User: The target is a putative quinol monooxygenase from Desulfosediminicola.

Its sequence: MNTVYVTATVKAKPGMEKSLARELSAVVPKVRSEKGCLRYDLHISTDDVSTFLFYEIWESKEALEAHAKAPTLTTLQEKIADMIVSGEVRTWSEMNILM

The starting nanobody, numbered sequentially along the chain: QVQLVESGGGLVQAGDSLRLSCAASGRTDSFVSYGWFRQALGKEREFVAVINWINGFAYYTDSVKGRFTISRDNAKNTVYLQMNSLKPEDTAVYYCARTRESYHVFRVKAEHYYYWGQGTQVTVSS

The two are predicted to dock like this:
């Protein structure tokens, strides 16, 4: 199974930036302990404090699918639904770069 | 090579209910979202609802919250829109849409949806 790389961007509604950051931060340790999670890092945009990025690496497509169904993520999605303007998730494969 | 076919539209009276179906065929992908959009005569296409295929999380435009419910049946590759307490302003052609596999959205923008059905007419008379 091939490793799956994920970028997940979330943009807060005006005035919700701190509340969103708190909810996103709280899940990081929990998700990092999930089976097949190789990386789960939260970032804030350098010039837009309302925009957050998760950079994720999952062992396999099956691990990412399990994460998508896990209570940690589904509960987070319910909690933040009214705090966000938008969200985007993309999956990526690593390119094999040769010298 | 994904086809989306909507059904269940029709003419109803204000206050009635209607259930739309969207049957997906072709390539089966798990990391996708399905949305319902609608377009009233002379207006731009607008977002109605979206469901995350894998975990069932749903999001709605404000004007339909509490009246419409989006759902899915993974085994049948089908997405539904239950429309209750219909109003004349709900009159539109309703379109089912799906994202590409490597792209999931909670967002209302049609540009994030790659596959589209042909639409089904819903008409609500007063």
């Amino acid at each position: 199974m091939n490793t799956v790389y994920v970028t997940a961007t979330v943009k807060a509604k005006p005035g919700m930036e701190k509340s969103l950051a708190r909810e996103l931060s709280a899940v990081v340790p929990k998700v990092r302990s999930e089976k097949g999670c190789l990386r789960y890092d939260l970032h804030i945009s350098t010039d837009d404090v309302s925009t957050f990025l998760f950079y994720e690496i999952w062992e396999s497509k099956e691990a990412l699918e399990a994460h998508a169904k896990a209570p940690t993520l589904t509960t987070l999605q319910e909690k933040i639904a009214d705090m966000i303007v938008s969200g985007e998730v993309r999956t990526w494969s690593e390119m094999n770069i040769l010298m | 090579q994904v086809q989306l076919v909507e059904s269940g539209g029709g003419l109803v009276q204000a206050g009635d209910s209607l259930r739309l179906s969207c049957a997906a065929s072709g390539r089966t992908d798990s990391f996708v979202s399905y949305g319902w959009f609608r377009q009233a005569l002379g207006k731009e296409r607008e977002f109605v609802a979206v469901i995350n295929w894998i975990n069932g999380f749903a999001y709605y435009t404000d004007s339909v919250k509490g009246r419409f419910t989006i759902s899915r049946d993974n085994a049948k590759n089908t997405v539904y829109l239950q429309m209750n307490s219909l109003k004349p302003e709900d009159t539109a052609v309703y379109y089912c849409a799906r994202t590409r596999e490597s792209y999931h959205v909670f967002r209302v923008k049609a540009e994030h949806y790659y596959y589209w059905g042909q639409g089904t007419q819903v008409t609500v008379s007063s």

Advisor: All structures and outcomes here are computed predictions of the interface, with no experiment behind them.

User: What does H104I do in the nanobody's CDR3?

Advisor: The design ranks higher and becomes the template for further edits. Like histidine, Ile104 makes a backbone hydrogen bond with Val89 on a target strand, while binder Ile54 loses contact with target Lys69. These contacts don't explain the gain, though isoleucine's preference for extended backbones may help.

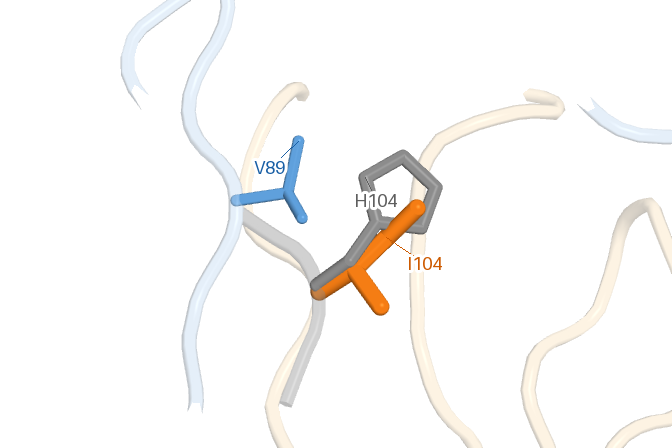
H104I beside target Val89, with the old side chain gray, the new one orange and target residues blue. Throughout, dashed lines are the polar contacts of just the one model drawn; the text counts only contacts that most of the models share.

User: And Y103W with V105Q?

Advisor: Predicted affinity falls sharply, so the template stays. Binder Tyr103 hydrogen-bonds to target Glu88 and lies against it and Arg90. Tryptophan, lacking the hydroxyl, keeps only the Arg90 contact. Binder Gln105 grazes the strand much as valine does. Losing Glu88 is a plausible cause, but the edits aren't separated.

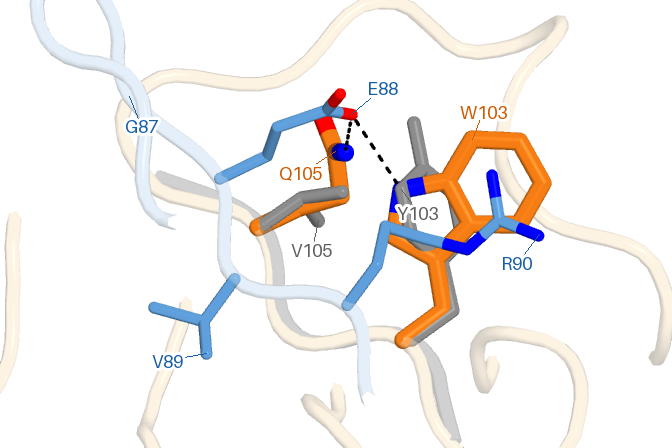
Y103W and V105Q along target Gly87 to Arg90.

User: How about S30L with F106K?

Advisor: This design ranks far lower, with no reliable placement on the target. In the template, Ser30 of CDR1 only brushes target Glu65, but Phe106 of CDR3 rests on target Ile84, Ser86 and Gly87 and pairs its backbone with Gly87. A flexible, charged lysine may be a poor substitute for that flat ring.

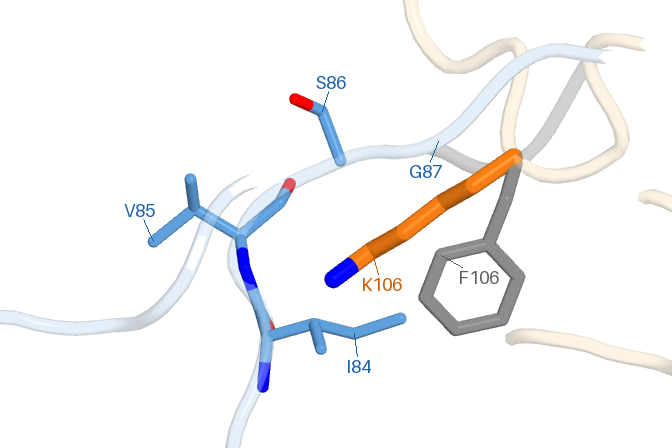
F106K laid onto the template's pose, near target Ile84 to Gly87.

User: What if F31Y adds a hydroxyl and Y103F removes one?

Advisor: Predicted affinity decreases. Binder Phe31 sits against Lys61, Leu64 and Glu65 on a target helix, whereas tyrosine touches Leu64 and Thr91. Binder Phe103 loses the hydrogen bond to target Glu88 and hardly reaches Arg90. CDR3's backbone bonds to target Thr91 and Gly87 also disappear, suggesting that one or both edits loosen the strand pairing.

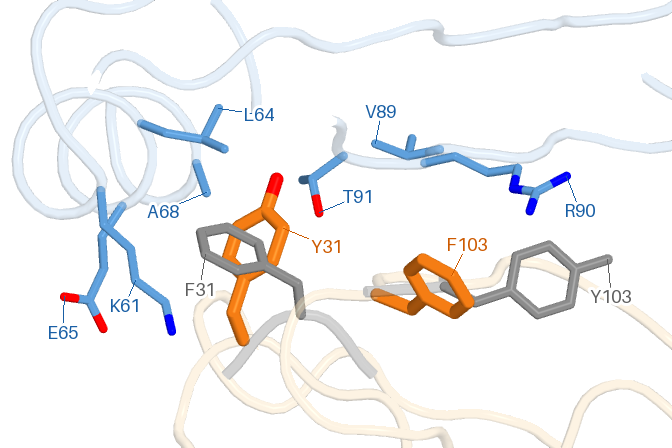
F31Y and Y103F with target Lys61, Leu64, Glu65, Arg90 and Thr91.

User: What about F57S with Y103D?

Advisor: It ranks far lower, and its binding position is uncertain. Serine removes the CDR2 ring that leans on target Gln77. Aspartate puts a negative charge where binder Tyr103 bonds to the target's acidic Glu88, so repulsion may add to the lost packing.

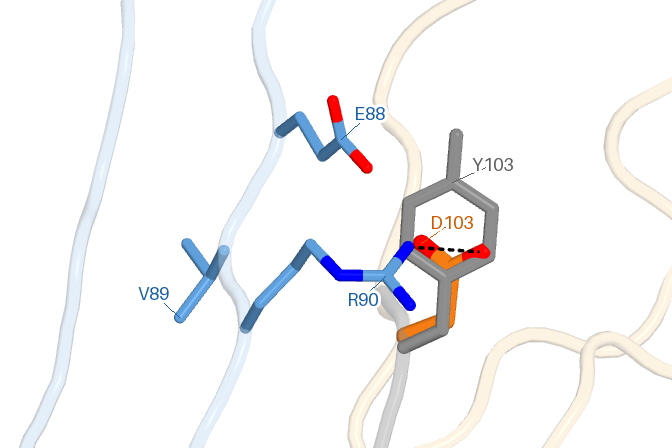
Y103D beside target Glu88, Val89 and Arg90.

User: How do D29W and V105R fare?

Advisor: Predicted affinity falls steeply, and no dependable pose emerges. The template's Asp29 just reaches target Lys61, and its Val105 skims target Gly87 and Glu88. Such light contacts don't explain the loss, although both replacements are much larger and may be hard to accommodate.

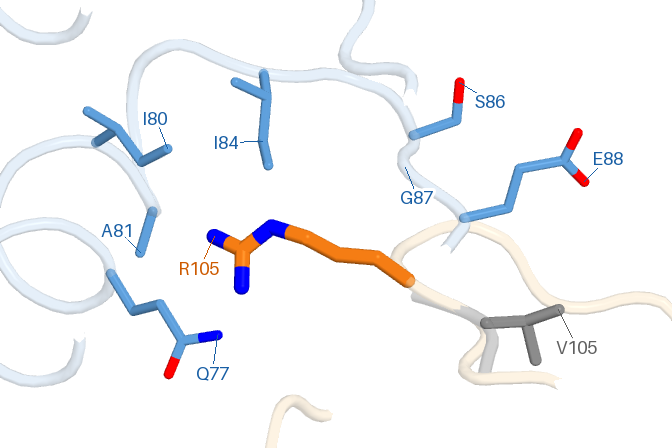
V105R laid onto the template's pose, near target Gln77, Ile80, Gly87 and Glu88.

User: And F31M with I54K?

Advisor: The design ranks far lower and can't be placed with confidence. Binder Phe31 and Ile54 cover neighboring parts of the target helix, with Ile54 against Glu65 and Ala68. Methionine and lysine are more flexible and may cover that surface less snugly, even though lysine could in principle pair with Glu65.

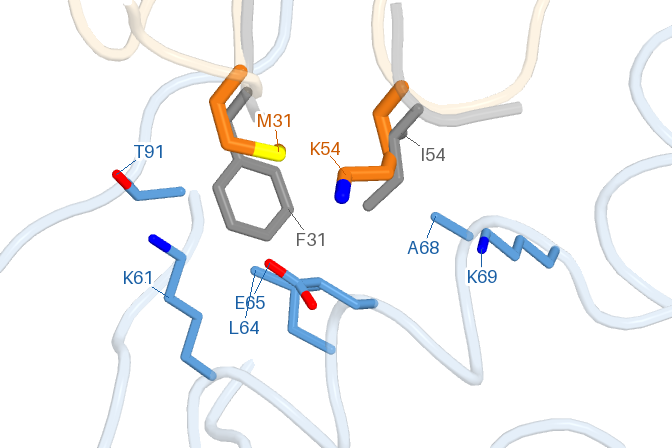
F31M and I54K with target Lys61, Leu64, Glu65 and Ala68.

User: What about F31E and I54F at the same positions?

Advisor: There is a large decrease in predicted affinity, again without a trustworthy pose. Glutamate would bring a negative charge next to the target's nonpolar Leu64 and acidic Glu65, while phenylalanine may be too bulky over target Ala68. Either could be responsible.

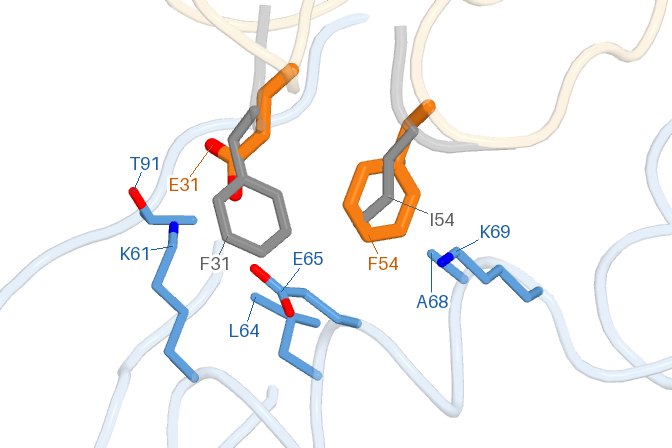
F31E and I54F with target Leu64, Glu65, Ala68 and Lys69.

User: What does D29E do alone?

Advisor: It ranks lower. The binder keeps its charge, but the longer side chain loses the faint contact with target Lys61. Farther away, binder Ser102 loses its backbone bond to target Thr91, and binder Tyr103 loses its bond to target Glu88 and its packing against Arg90. A small CDR1 change thus appears to affect how CDR3 sits.

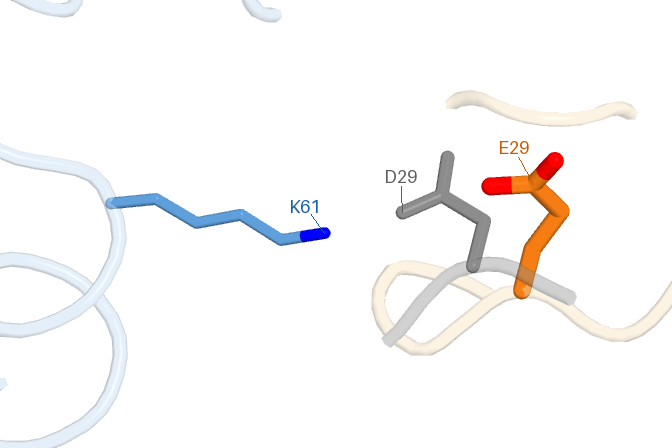
D29E near target Lys61.

User: How does F31K with N55M do?

Advisor: Predicted affinity falls a long way, leaving the pose in doubt. The template's Asn55, in CDR2, hydrogen-bonds to the backbone of target Ala68 and to target Gln77. Methionine has no amide to make that bridge, and lysine would replace the binder's Phe31 ring with a positive charge near target Lys61.

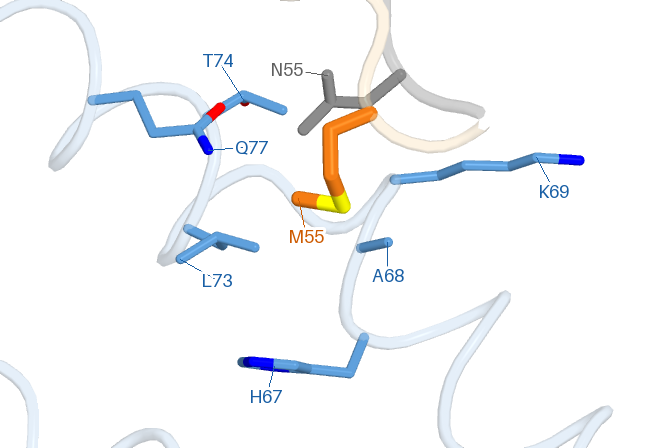
N55M laid onto the template's pose, near target Ala68, Thr74 and Gln77.

User: And F31Y with N55R?

Advisor: This one ranks far lower, with no clear binding position. Arginine can donate hydrogen bonds, but it is probably too long to bridge target Ala68 and Gln77 as asparagine does. The added hydroxyl on binder Tyr31 may also contribute.

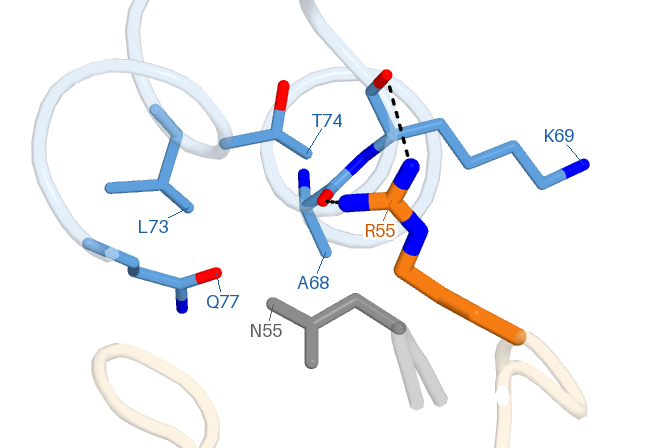
N55R among target Ala68, Leu73, Thr74 and Gln77.

User: What about F31W with N55D?

Advisor: Predicted affinity decreases greatly, and the new contacts can't be read reliably. Tryptophan may crowd the helix around target Leu64. Aspartate matches asparagine's size, but its side chain can't donate a hydrogen bond, which the link to target Ala68's backbone probably needs.

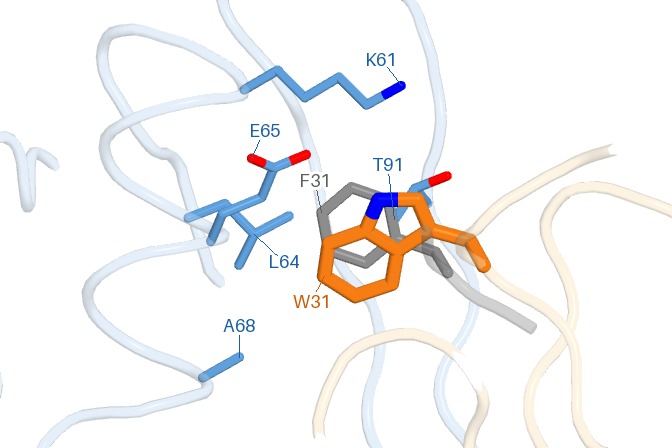
F31W beside target Lys61, Leu64, Glu65 and Thr91.

User: What happens with F57S and R107Y?

Advisor: The design ranks far lower. Binder Ser57 scarcely reaches target Gln77, where phenylalanine packs. Binder Tyr107 lies on target Gly87 and bonds to its backbone, where arginine only grazes Val85 and Ser86. The nanobody shifts, bringing its Tyr59 against target Ala81 and Asp82 but breaking CDR3's hydrogen bonds to target Thr91 and Glu88. The new contacts apparently don't repay those losses.

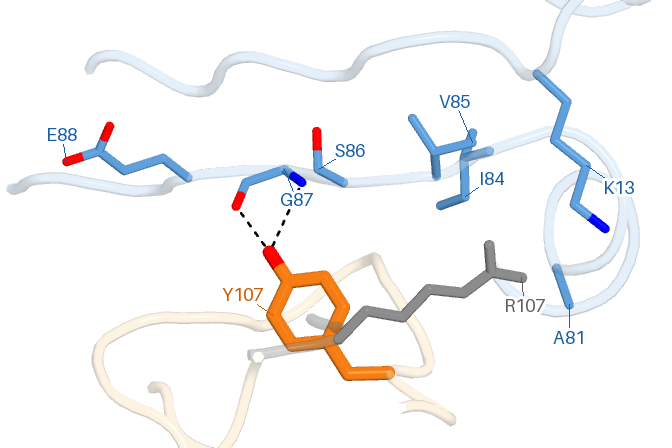
R107Y near target Val85, Ser86 and Gly87.

User: And F31Y with S102I?

Advisor: Predicted affinity falls heavily, with no convincing pose. The template's Ser102 bonds to target Thr91 through both backbone and side chain. Isoleucine's branched bulk may obstruct that close approach, though binder Tyr31 could also disturb the fit against the target helix.

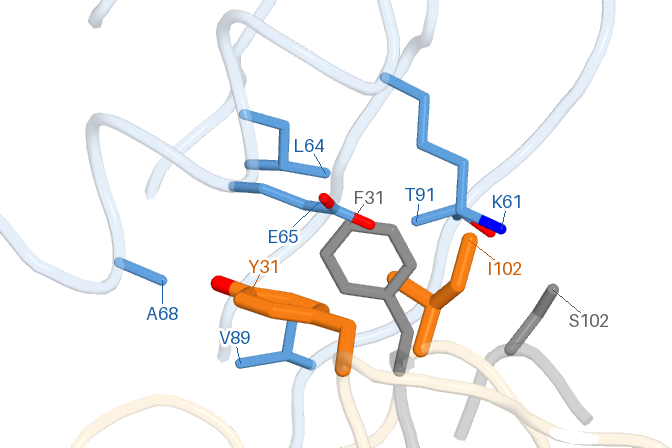
F31Y and S102I with target Leu64, Glu65, Val89 and Thr91.

User: How about N55Y with Y103R?

Advisor: It ranks far lower. Binder Tyr55 trades asparagine's hydrogen bonds for packing against target Ala68, Leu73 and Val89. Binder Arg103 forms a salt bridge with target Glu88 but sits near the similarly positive target Arg90, which may offset the attraction. The backbone bond between binder Ser102 and target Thr91 is lost too.

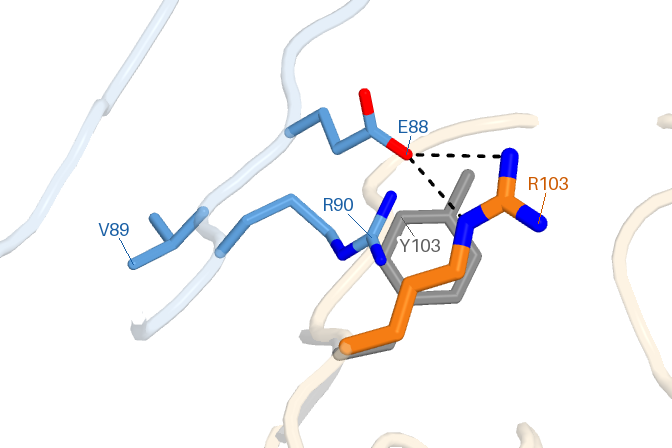
Y103R beside target Glu88, Val89 and Arg90.

User: What does I104L do?

Advisor: Predicted affinity is about unchanged, so the template still carries only H104I. Leucine keeps the backbone bond with target Val89 and adds packing against it, and binder Ile54 regains target Lys69. Either branched nonpolar side chain seems to suit this position.

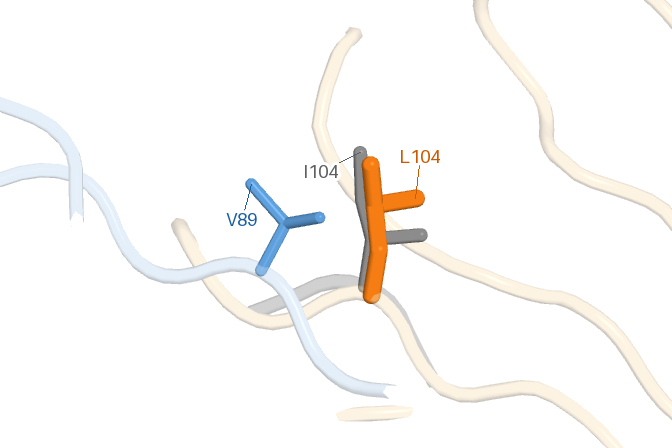
I104L beside target Val89.

User: And Y34F with S102G?

Advisor: Predicted affinity rises, and this design becomes the template. Binder Gly102 gives up serine's side-chain bond to target Thr91 but keeps the backbone bond, so the hydroxyl looks dispensable here. Binder residue 34, in CDR1, has no stable target contact either way, and binder Ile54 picks up target Lys69. Glycine may ease the backbone pairing, but neither edit can be credited alone.

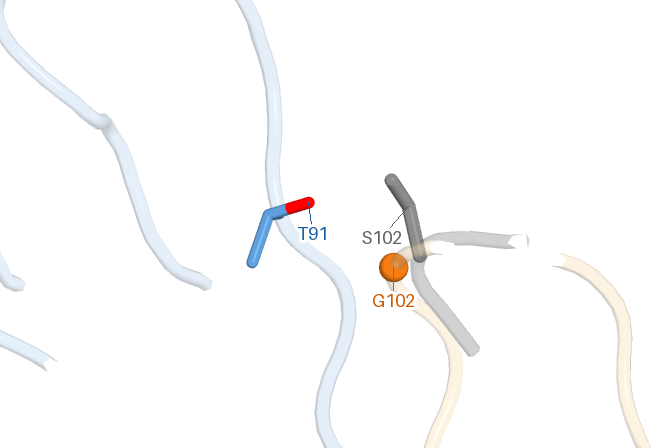
S102G beside target Thr91.

User: What about N52L with V108L?

Advisor: The design ranks far higher, and both edits join the template. In CDR3, Leu108 reaches target Ser86, whereas the shorter valine has no lasting contact. In CDR2, Leu52 only brushes target Gln77, as asparagine does. Binder Asp29 also gains a salt bridge with target Lys61, and binder Ser30 settles against target Glu65. The nanobody may be seated better overall, though each edit's share is unknown.

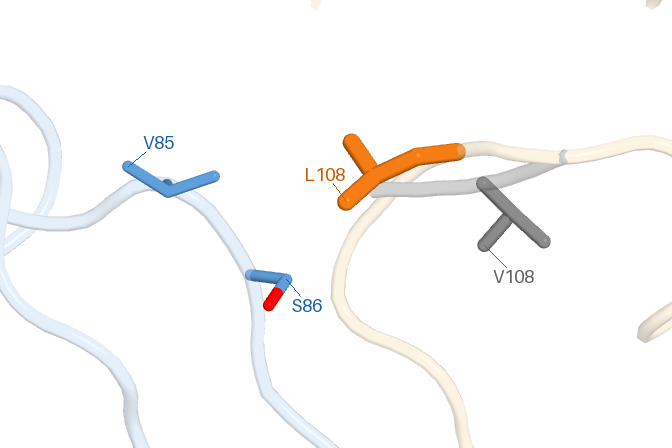
V108L near target Val85 and Ser86.

User: How do Y59L and K109G fare?

Advisor: Predicted affinity increases, and both edits are kept. Leu59 in CDR2 rests on target Ala81 just as tyrosine does, and binder residue 109 makes no consistent contact before or after. Leucine is a reasonable partner for alanine's methyl group, but the contacts don't account for the gain.

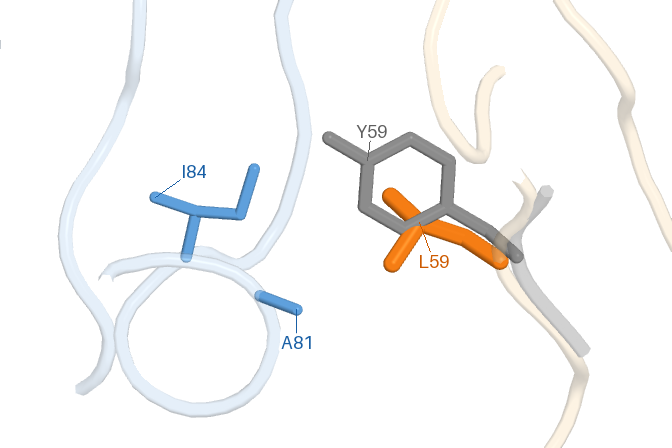
Y59L near target Ala81 and Ile84.

User: Which design is best overall?

Advisor: The one combining Y34F, N52L, Y59L, S102G, H104I, V108L and K109G. It ranks far higher than the starting nanobody, and its interface is predicted with confidence.

Its sequence: QVQLVESGGGLVQAGDSLRLSCAASGRTDSFVSFGWFRQALGKEREFVAVILWINGFALYTDSVKGRFTISRDNAKNTVYLQMNSLKPEDTAVYYCARTREGYIVFRLGAEHYYYWGQGTQVTVSS

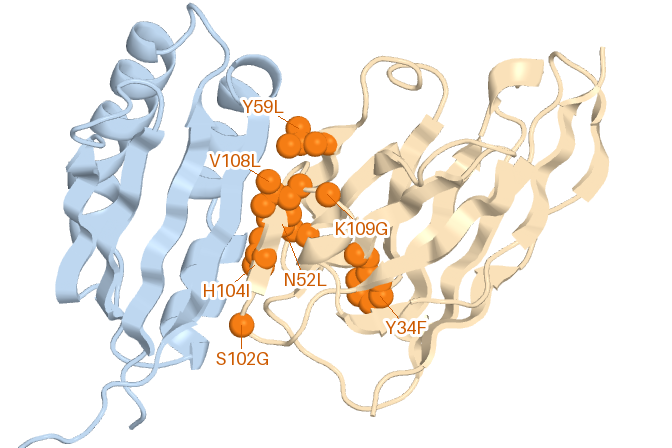
The whole final complex, with the target pale blue, the binder pale orange and side chains that differ from the start as orange spheres.

User: What does this target want from a binder?

Advisor: The predictions favor a CDR3 that runs along the target strand, with the backbones of binder residues 102, 104 and 106 bonded to target Thr91, Val89 and Gly87. That stretch does best with a small residue at 102, isoleucine or leucine at 104 and phenylalanine at 106. Binder Tyr103 offers a hydroxyl to target Glu88 and a ring to target Arg90.

On the helices, they favor binder Phe31 and Ile54 as nonpolar cover for the target surface from Lys61 to Lys69, binder Asn55 as a short, neutral bridge between target Ala68 and Gln77, and binder Phe57 against that glutamine. Leucines at binder positions 52, 59 and 108 accompany gains in predicted affinity, though none is tested alone.

The predictions disfavor lengthening binder Asp29, adding bulk at 102 or 105, putting a charge at 103, and replacing binder Phe31, Ile54, Asn55, Phe57, Tyr103 or Phe106. Most of that evidence comes from paired edits, so individual effects are uncertain. Designs that gain contacts elsewhere while losing the backbone bond to target Thr91 still rank lower, which suggests preserving the strand pairing first.